User: The target is a cupin type-2 domain-containing protein from Actinomycetes: MSGRYTTNLEMEGVSEGINFGAMMVTVPPGGATDGHSHESAEIWVVDRGTGYVELPNRRMTLRPGTPVEIPARTVHTAFADDAEPLVFLSLWWKRVG
The starting antibody Fv, numbered sequentially along each chain, is: VH: EVQLQESGPSLVKPSQTLSLTCSVTGDSVTSTRWSWIRKFPGNKLEYMGYIDTSGGTFYHPSLKSRISITRDTSKNQYYLQLNSVTTEDTATYYCARQSLSYWGQGTSVTVSS VL: DIVLTQSPATLSVTPGDSVSLSCRASQSVDDLLHWYQQKSHESPRLLIKYADERLSGIPSRFSGSGSGTDFTLSINSVETEDFGMYFCQQDKTRLLTFGGGTKLEIK

The predicted pose of the binder on its target:
Amino acid sequence: MSGRYTTNLEMEGVSEGINFGAMMVTVPPGGATDGHSHESAEIWVVDRGTGYVELPNRRMTLRPGTPVEIPARTVHTAFADDAEPLVFLSLWWKRVG
Amino acid sequence: EVQLQESGPSLVKPSQTLSLTCSVTGDSVTSTRWSWIRKFPGNKLEYMGYIDTSGGTFYHPSLKSRISITRDTSKNQYYLQLNSVTTEDTATYYCARQSLSYWGQGTSVTVSS
Amino acid sequence: DIVLTQSPATLSVTPGDSVSLSCRASQSVDDLLHWYQQKSHESPRLLIKYADERLSGIPSRFSGSGSGTDFTLSINSVETEDFGMYFCQQDKTRLLTFGGGTKLEIK
């Protein structure tokens, strides 16, 4: 029940031995994603808005121009600040095989 | 616009359970984390805990044995229950949205014989 | 727990004075430090988020600075509506903590 919007993006040039994908994520003002983990790692690049991502023992600020990495198998939750939506590109990958 | 309003008793006897309600309008109680904070006499603020989008909770370690935060999504409300209160629980209690930019107006609770 | 120590406990000033309020953290909170104002009989009002980002609608005479463990809230030319309590708050971890507050009062 995160209230977020996710749009999958098409990607070209996927390297052998890894699965790549991209999605644009929008978290409504003051909203949050569900906490979850998965096999894929991610890099988040903020397009607009601010907020933070919470990992088990730390938080990282989400701002335009400052990419963050979400390691594989790490529980994470994104939170948008109240002023405007948090919009970020997620580039994710996992090894095949 | 997001609004929060606390309701509940203003006087509770020692050893009883304090039960408070936060009524939320302008947003869903499942959209983010929702918190309880209290302010003691002398202006000391204490973060008590939260309920998250999936219903998971986090509690201040000193309160963990006697606190419960729950919600009712059909009423768009979330609740604080604090068991076995003492006079040291006398405070103004606030509900607040995750970013703490939206607070309720607060409700004063006195714990007294 | 991350302890936030605010100083001074009380500032007595005349409207028009400029003041600085200090908040020191017991360990680094990066820029995850926020400032609140609370006037009598009101709930806390968020002024500054992430150490230096003023919220919309907050007068430009308020500014924040610092990172890590040392943070400052500055009020340039205090106005009569500014008197009240000021708290810093960190959310580096899930256990959010607040400073003990600085009371800004009229001299």
């Amino acid at each position: 029940m995160s209230g977020r919007y996710t749009t999958n993006l098409e990607m070209e040039g996927v390297s052998e031995g890894i699965n790549f994908g991209a999605m644009m994520v929008t978290v409504p003002p003051g909203g949050a994603t569900d906490g979850h983990s998965h096999e894929s790692a991610e890099i988040w690049v903020v397009d607009r808005g601010t907020g933070y991502v919470e990992l088990p023992n730390r938080r990282m600020t989400l701002r335009p121009g400052t990419p963050v990495e979400i390691p594989a198998r790490t529980v994470h939750t994104a939170f948008a600040d109240d002023a405007e939506p948090l919009v970020f590109l997620s580039l994710w990958w996992k090894r095949v095989g | 616009e997001v609004q929060l309003q606390e309701s509940g008793p203003s006087l509770v006897k020692p050893s009883q359970t304090l039960s408070l309600t936060c009524s939320v309008t302008g947003d869903s109680v499942t959209s983010t984390r929702w918190s309880w904070i209290r302010k003691f006499p002398g202006n000391k603020l204490e973060y008590m805990g939260y309920i998250d989008t999936s219903g998971g909770t986090f509690y201040h370690p000193s309160l963990k044995s006697r606190i419960s935060i729950t919600r009712d999504t059909s009423k768009n409300q979330y609740y604080l229950q604090l068991n076995s209160v003492t006079t040291e629980d006398t405070a103004t209690y606030y509900c607040a949205r995750q970013s703490l930019s939206y607070w309720g107006q607060g409700t004063s609770v006195t714990v007294s014989s | 727990d991350i302890v936030l120590t605010q100083s001074p406990a009380t500032l007595s000033v005349t409207p028009g004075d400029s003041v600085s309020l200090s908040c020191r953290a017991s360990q680094s909170v990066d820029d995850l430090l926020h400032w609140y104002q609370q006037k009598s009989h009101e709930s806390p009002r968020l002024l500054i988020k992430y150490a230096d980002e003023r919220l919309s609608g907050i007068p430009s005479r308020f500014s924040g600075s610092g990172s890590g463990t040392d943070f400052t809230l500055s009020i340039n030319s205090v106005e009569t509506e500014d008197f009240g309590m000021y708290f810093c708050q960190q959310d580096k971890t899930r256990l959010l903590t607040f400073g003990g507050g600085t009371k800004l009062e009229i001299k």

Model: Every structure and effect on binding here is a computational prediction, not a measurement.

User: Suppose someone swaps in heavy-chain T32A and light-chain L96Q. Is that an upgrade?

Model: No, a predicted downgrade. Heavy-chain Thr32 in CDR-H1 hydrogen-bonds to the target's Gly30 backbone and rests against Gly31, while light-chain Leu96 in CDR-L3 grazes target Arg59. Neither replacement is placed reliably. Losing the threonine hydroxyl may matter, but either edit could be responsible.

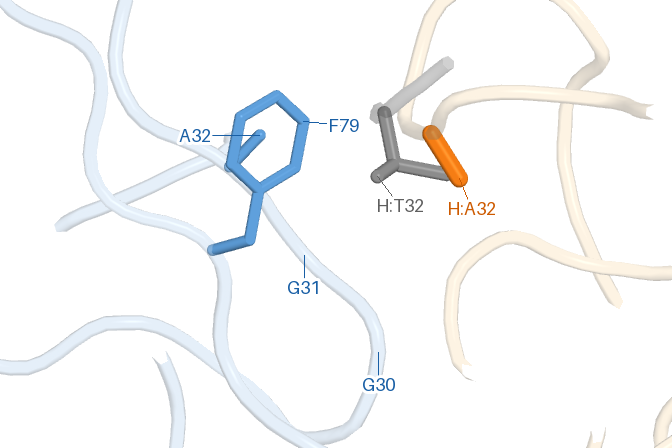
Heavy-chain T32A is shown with the old side chain gray, the new one orange, and target residues including Gly30 and Gly31 blue. Each close-up shows one of several predicted models, with close polar atoms joined by dashes; a bond that most other predictions lack is treated as absent in the text.

User: Does heavy-chain T53R leave binding intact?

Model: Yes, essentially untouched in the prediction, so the starting design remains the current lead. This CDR-H2 position keeps its packing against target Ala32 and trades a hydrogen bond to target Asp34 for a salt bridge, without evident benefit.

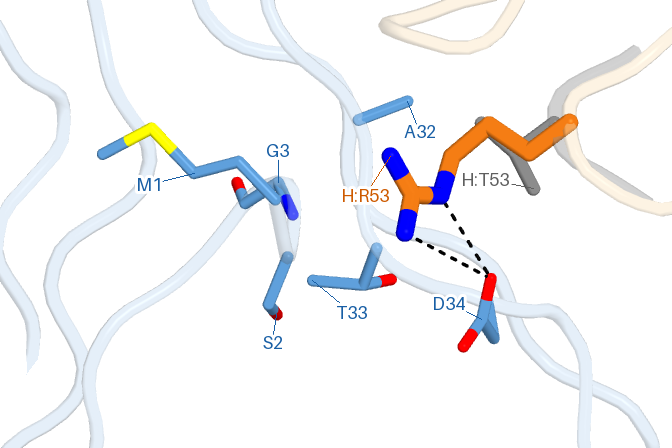
Heavy-chain T53R is shown with target Ala32 and Asp34.

User: Is heavy-chain Q98R with light-chain T93L expected to enhance or reduce affinity?

Model: It is expected to reduce it sharply. Heavy-chain Gln98 in CDR-H3 hydrogen-bonds to target Tyr52 and lies against target Phe79; light-chain Thr93 in CDR-L3 only brushes target Arg59. Both new poses are uncertain. Arginine may fit poorly beside those aromatic rings, though its effect isn't isolated.

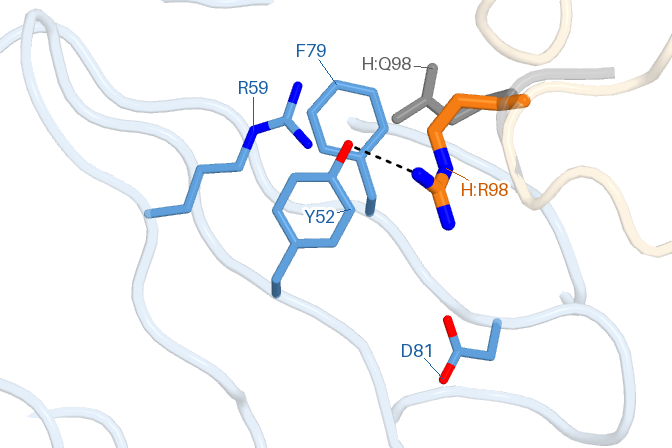
Heavy-chain Q98R is shown with target Tyr52, Arg59 and Phe79.

User: Imagine the current lead with only light-chain R94N. How does its affinity compare?

Model: It is predicted to be lower. Light-chain Arg94 in CDR-L3 lies against target Glu54. Asparagine's position is unresolved, but a short, neutral side chain plausibly suits that acidic neighbor less well.

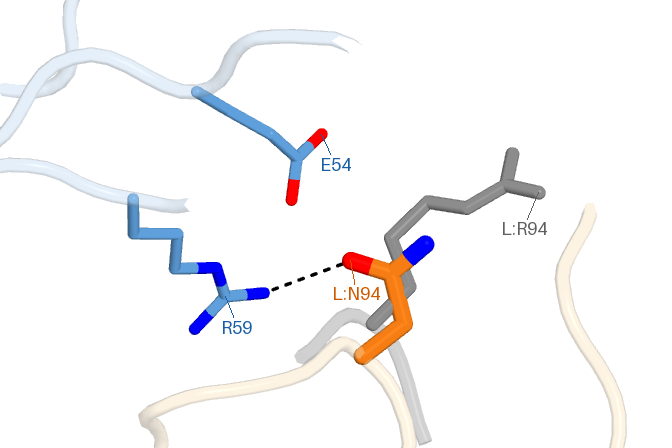
Light-chain R94N is shown with target Glu54 and Arg59.

User: Would swapping in heavy-chain R97H/Y102K be an upgrade?

Model: No, a large predicted downgrade. In CDR-H3, Arg97 forms a salt bridge with target Asp82 and hydrogen-bonds to the target backbone at Pro29 and Gly30, while heavy-chain Tyr102 skims Asp82. Neither replacement has a dependable pose. Shorter, mostly neutral histidine probably cannot keep that bridge, though the lysine may also hurt.

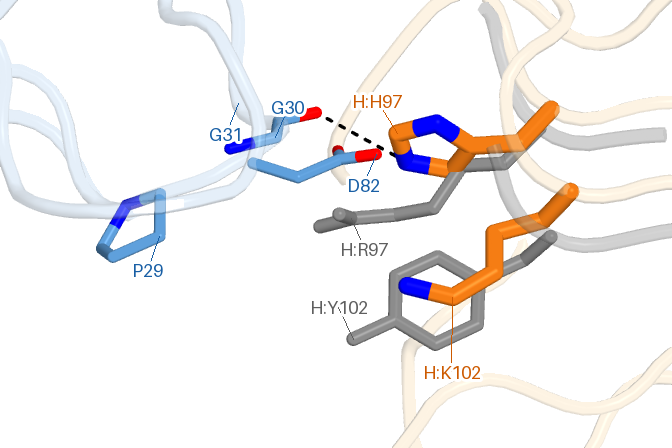
Heavy-chain R97H/Y102K is shown with target Pro29, Gly30 and Asp82.

User: Does light-chain D91Q/L96D leave binding intact?

Model: Yes, it improves predicted binding and becomes the current lead. The salt bridge to target Arg59 moves within CDR-L3 from position 91 to Asp96, while Gln91 keeps a backbone hydrogen bond to that arginine. Light-chain Thr93 adds another, and light-chain Arg94 now bridges to target Glu54. Together, the edits may align the loop's charges better.

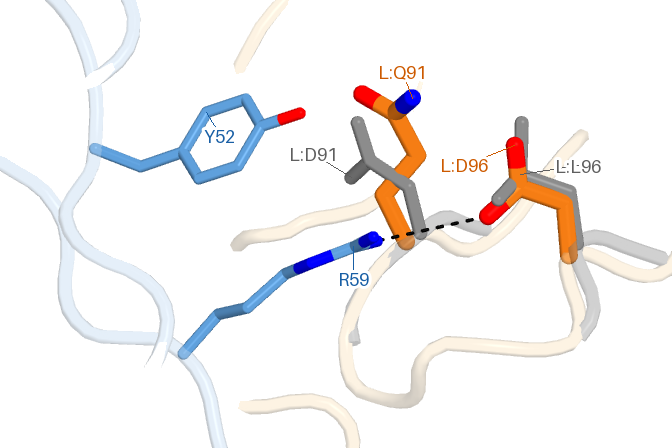
Light-chain D91Q/L96D is shown with target Tyr52 and Arg59.

User: On this background, should heavy-chain T53R enhance or reduce affinity?

Model: It is expected to enhance it, and the edit is kept. Where threonine hydrogen-bonds to target Asp34, arginine forms a salt bridge, packs against target Ser2 and Ala32, and hydrogen-bonds to the target's Met1 and Ser2 backbone. That extra reach, absent in the earlier design, may explain the different outcome.

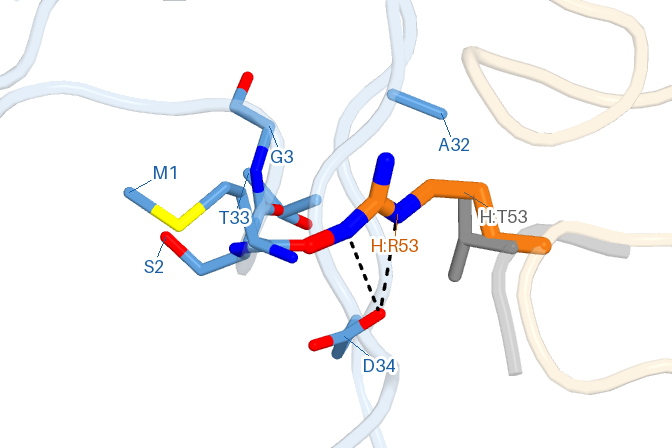
Heavy-chain T53R is shown with target Met1, Ser2, Ala32 and Asp34.

User: Imagine adding heavy-chain Y50H and light-chain Q91W. How does affinity compare?

Model: Modelled affinity is roughly unchanged, so neither is kept. Heavy-chain position 50 in CDR-H2 loses a marginal contact with target Glu54. Light-chain Trp91 retains the backbone bond and packs against target Tyr52 and Arg59, but light-chain Arg94 now sits near Arg59. Repulsion may offset the added packing.

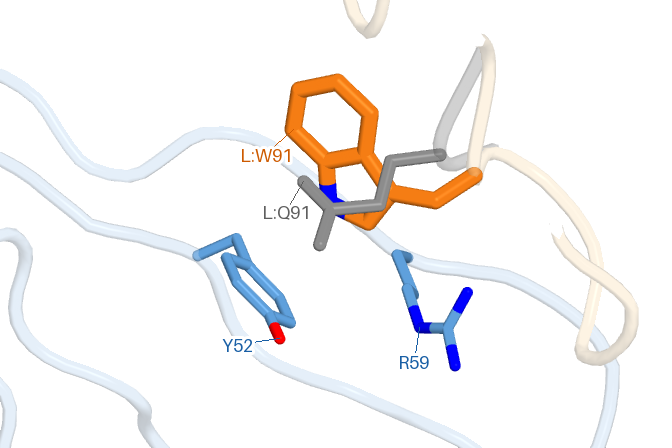
Light-chain Q91W is shown with target Tyr52 and Arg59.

User: Suppose heavy-chain S31R goes in. Is that an upgrade?

Model: Yes, a predicted upgrade, and it carries forward. In the current lead, this CDR-H1 serine only grazes target Gly31 and Ala32; arginine hydrogen-bonds to the target's Pro29 backbone. However, heavy-chain Arg97 and Gln98 lose bonds to the target backbone, so the contacts don't clearly explain the gain.

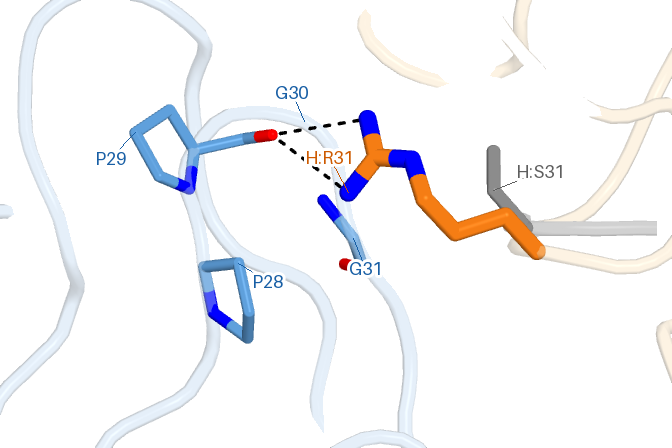
Heavy-chain S31R is shown with target Pro29, Gly30 and Gly31.

User: Does light-chain Q91D leave binding intact?

Model: No, the reversion impairs predicted binding. Both residues make the same backbone hydrogen bond to target Arg59, and aspartate regains no salt bridge. With light-chain Asp96 already serving that arginine, a second acid may shed water without compensation.

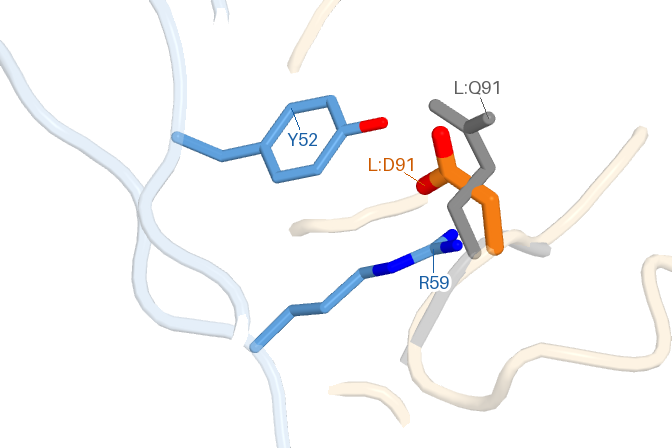
Light-chain Q91D is shown with target Tyr52 and Arg59.

User: Is heavy-chain R53T likely to enhance or reduce affinity?

Model: It is expected to reduce it. Threonine hydrogen-bonds to target Asp34 but gives up the salt bridge, the bond to the target's Met1 backbone and packing against target Ala32 and Thr33. This suggests that broader contact helps on this background.

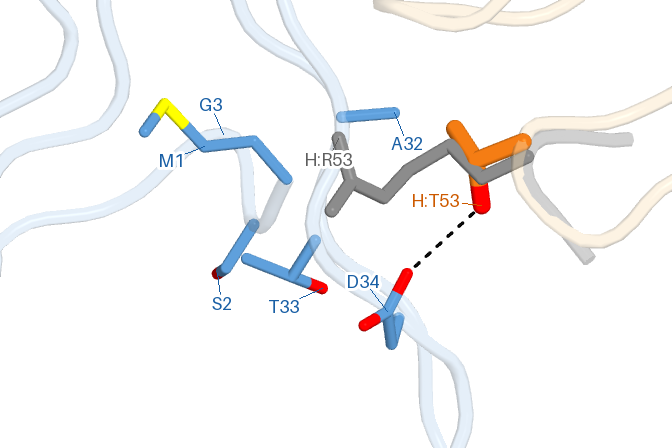
Heavy-chain R53T is shown with target Met1, Ala32, Thr33 and Asp34.

User: Picture a design differing only by light-chain R94E. How does it compare?

Model: Its computed affinity is lower. The salt bridge with target Glu54 gives way to two neighboring negative charges. Together with the asparagine result, this points to a preference for positive charge here.

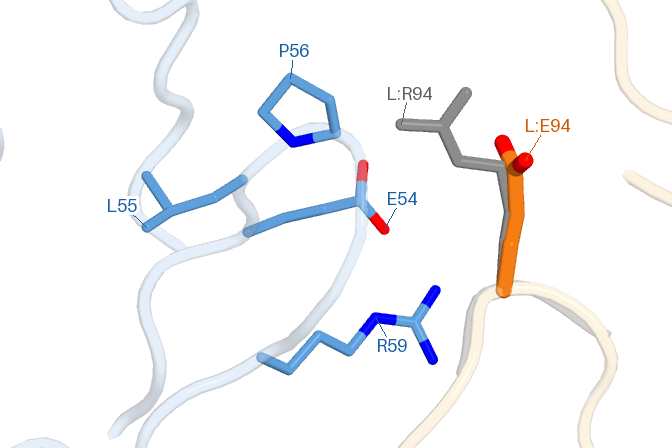
Light-chain R94E is shown with target Glu54 and Arg59.

User: Would light-chain L32N be an upgrade?

Model: No, a large predicted downgrade. This CDR-L1 leucine packs against target Arg59, whereas asparagine scarcely reaches it or target Thr61. Light-chain packing against target Asp81 and Arg63 also slips. Leucine likely gives the arginine a nonpolar surface that asparagine cannot supply.

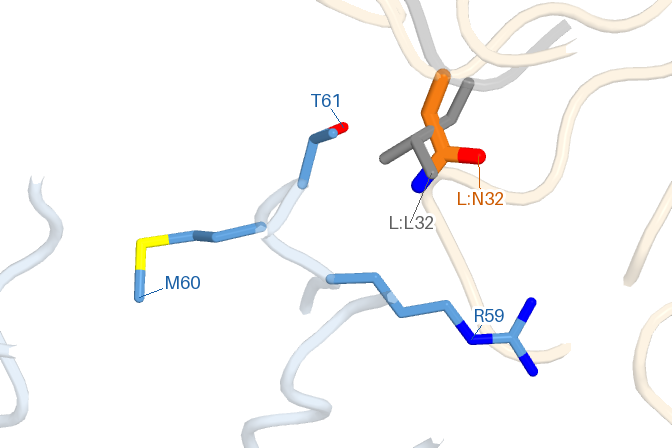
Light-chain L32N is shown with target Arg59, Met60 and Thr61.

User: Does light-chain E53M/K92Y leave binding intact?

Model: Yes, predicted binding improves, making this the current lead. Met53 in CDR-L2 settles against target Thr50, and Tyr92 in CDR-L3 packs against target Arg58 while keeping the backbone bond to Arg59. Light-chain positions 53 and 31 both lose salt bridges to target Arg63. The new packing may outweigh that loss, but neither edit can be credited alone.

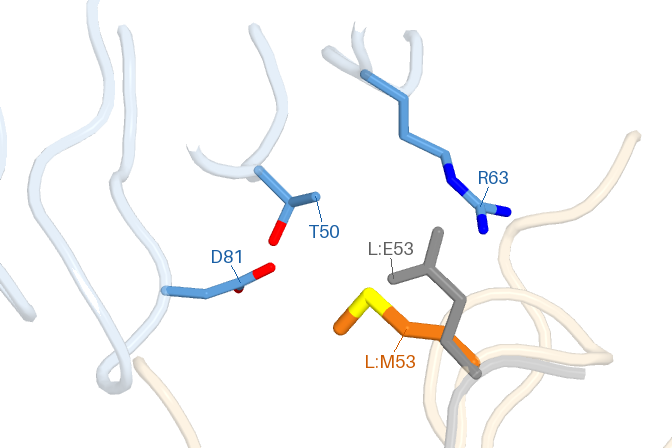
Light-chain E53M is shown with target Thr50, Arg63 and Asp81.

User: Should heavy-chain R53N enhance or reduce affinity?

Model: It is expected to do neither, so arginine stays. Asparagine hydrogen-bonds to the target's Asp34 and Thr33 backbone and packs against target Arg4. The salt bridge seems dispensable when other contacts replace it.

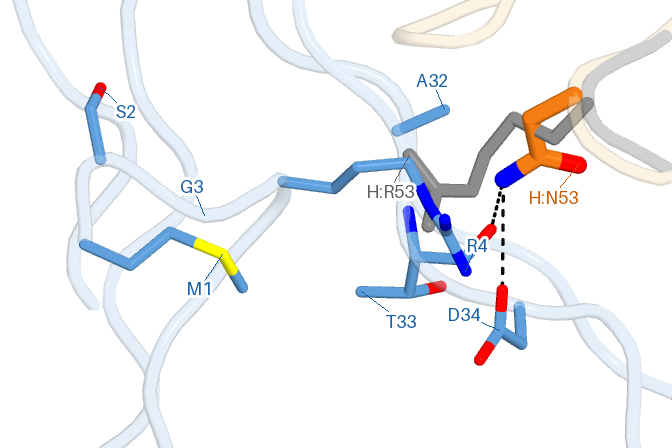
Heavy-chain R53N is shown with target Arg4, Thr33 and Asp34.

User: Imagine the current lead with only heavy-chain Q98V. How does affinity compare?

Model: Predicted affinity is comparable, and glutamine stays. Valine loses the hydrogen bond to target Tyr52 but still lies against target Phe79, suggesting that packing matters more here.

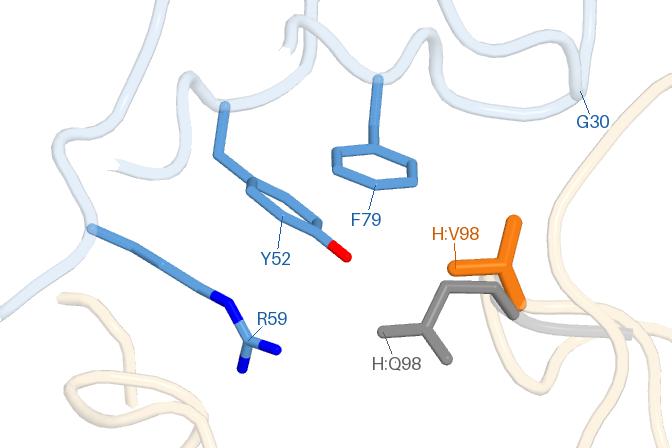
Heavy-chain Q98V is shown with target Tyr52 and Phe79.

User: Suppose someone swaps in heavy-chain R31I. Is that an upgrade?

Model: No, the prediction is more of a wash, so arginine remains. Isoleucine exchanges the bond to target Pro29 for packing against target Gly31 and a backbone bond with target Ala32, while light-chain Asp31 regains its bridge to target Arg63. The two arrangements appear to serve similarly.

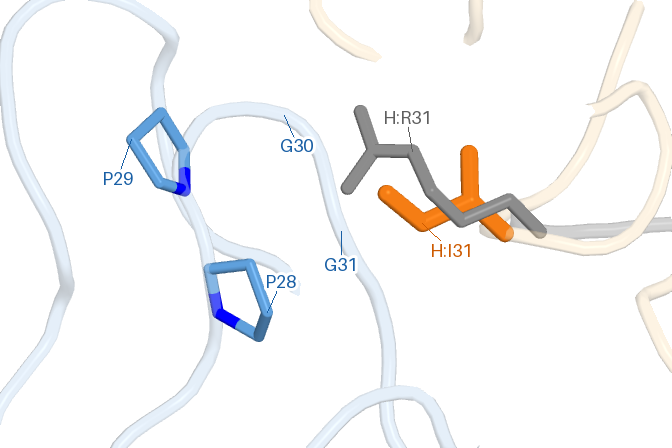
Heavy-chain R31I is shown with target Pro29, Gly30 and Gly31.

User: Which design comes out best overall?

Model: It carries heavy-chain S31R/T53R and light-chain E53M/D91Q/K92Y/L96D, has a confidently modelled interface, and is predicted to bind far better than the start: VH: EVQLQESGPSLVKPSQTLSLTCSVTGDSVTRTRWSWIRKFPGNKLEYMGYIDRSGGTFYHPSLKSRISITRDTSKNQYYLQLNSVTTEDTATYYCARQSLSYWGQGTSVTVSS VL: DIVLTQSPATLSVTPGDSVSLSCRASQSVDDLLHWYQQKSHESPRLLIKYADMRLSGIPSRFSGSGSGTDFTLSINSVETEDFGMYFCQQQYTRLDTFGGGTKLEIK

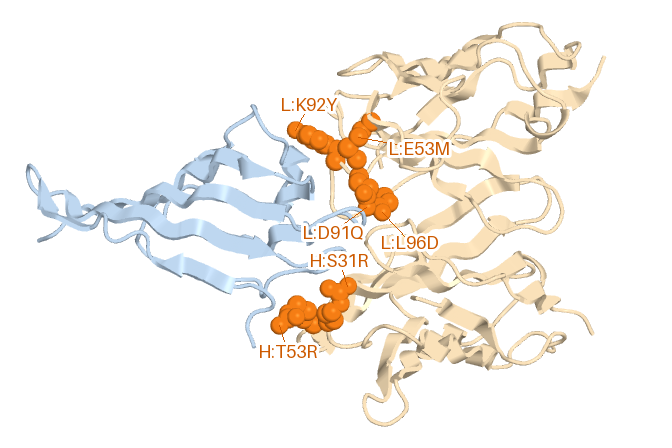
The final complex shows the target in pale blue, the binder in pale orange, and side chains differing from the start as orange spheres.

User: What does this target want from a binder?

Model: The predictions favor surrounding target Arg59 with nonpolar Leu32, acidic Asp96 and CDR-L3 backbone bonds from the light chain. Alongside Asp96, light-chain position 91 does better neutral, as glutamine or tryptophan. Light-chain Met53 and Tyr92 are favored as a pair, packing against target Thr50 and Arg58.

They also favor positive charge facing the target's acids: light-chain Arg94 at Glu54 and probably heavy-chain Arg97 at Asp82. The case for heavy-chain Arg97 and Thr32 rests on paired edits. Other heavy-chain positions allow a choice: arginine or asparagine at 53, arginine or isoleucine at 31, and glutamine or valine at 98.

On the light chain, the predictions argue against a small polar residue at 32, losing the positive charge at 94, and acids at both 91 and 96. More tentatively, they disfavor arginine at heavy-chain 98.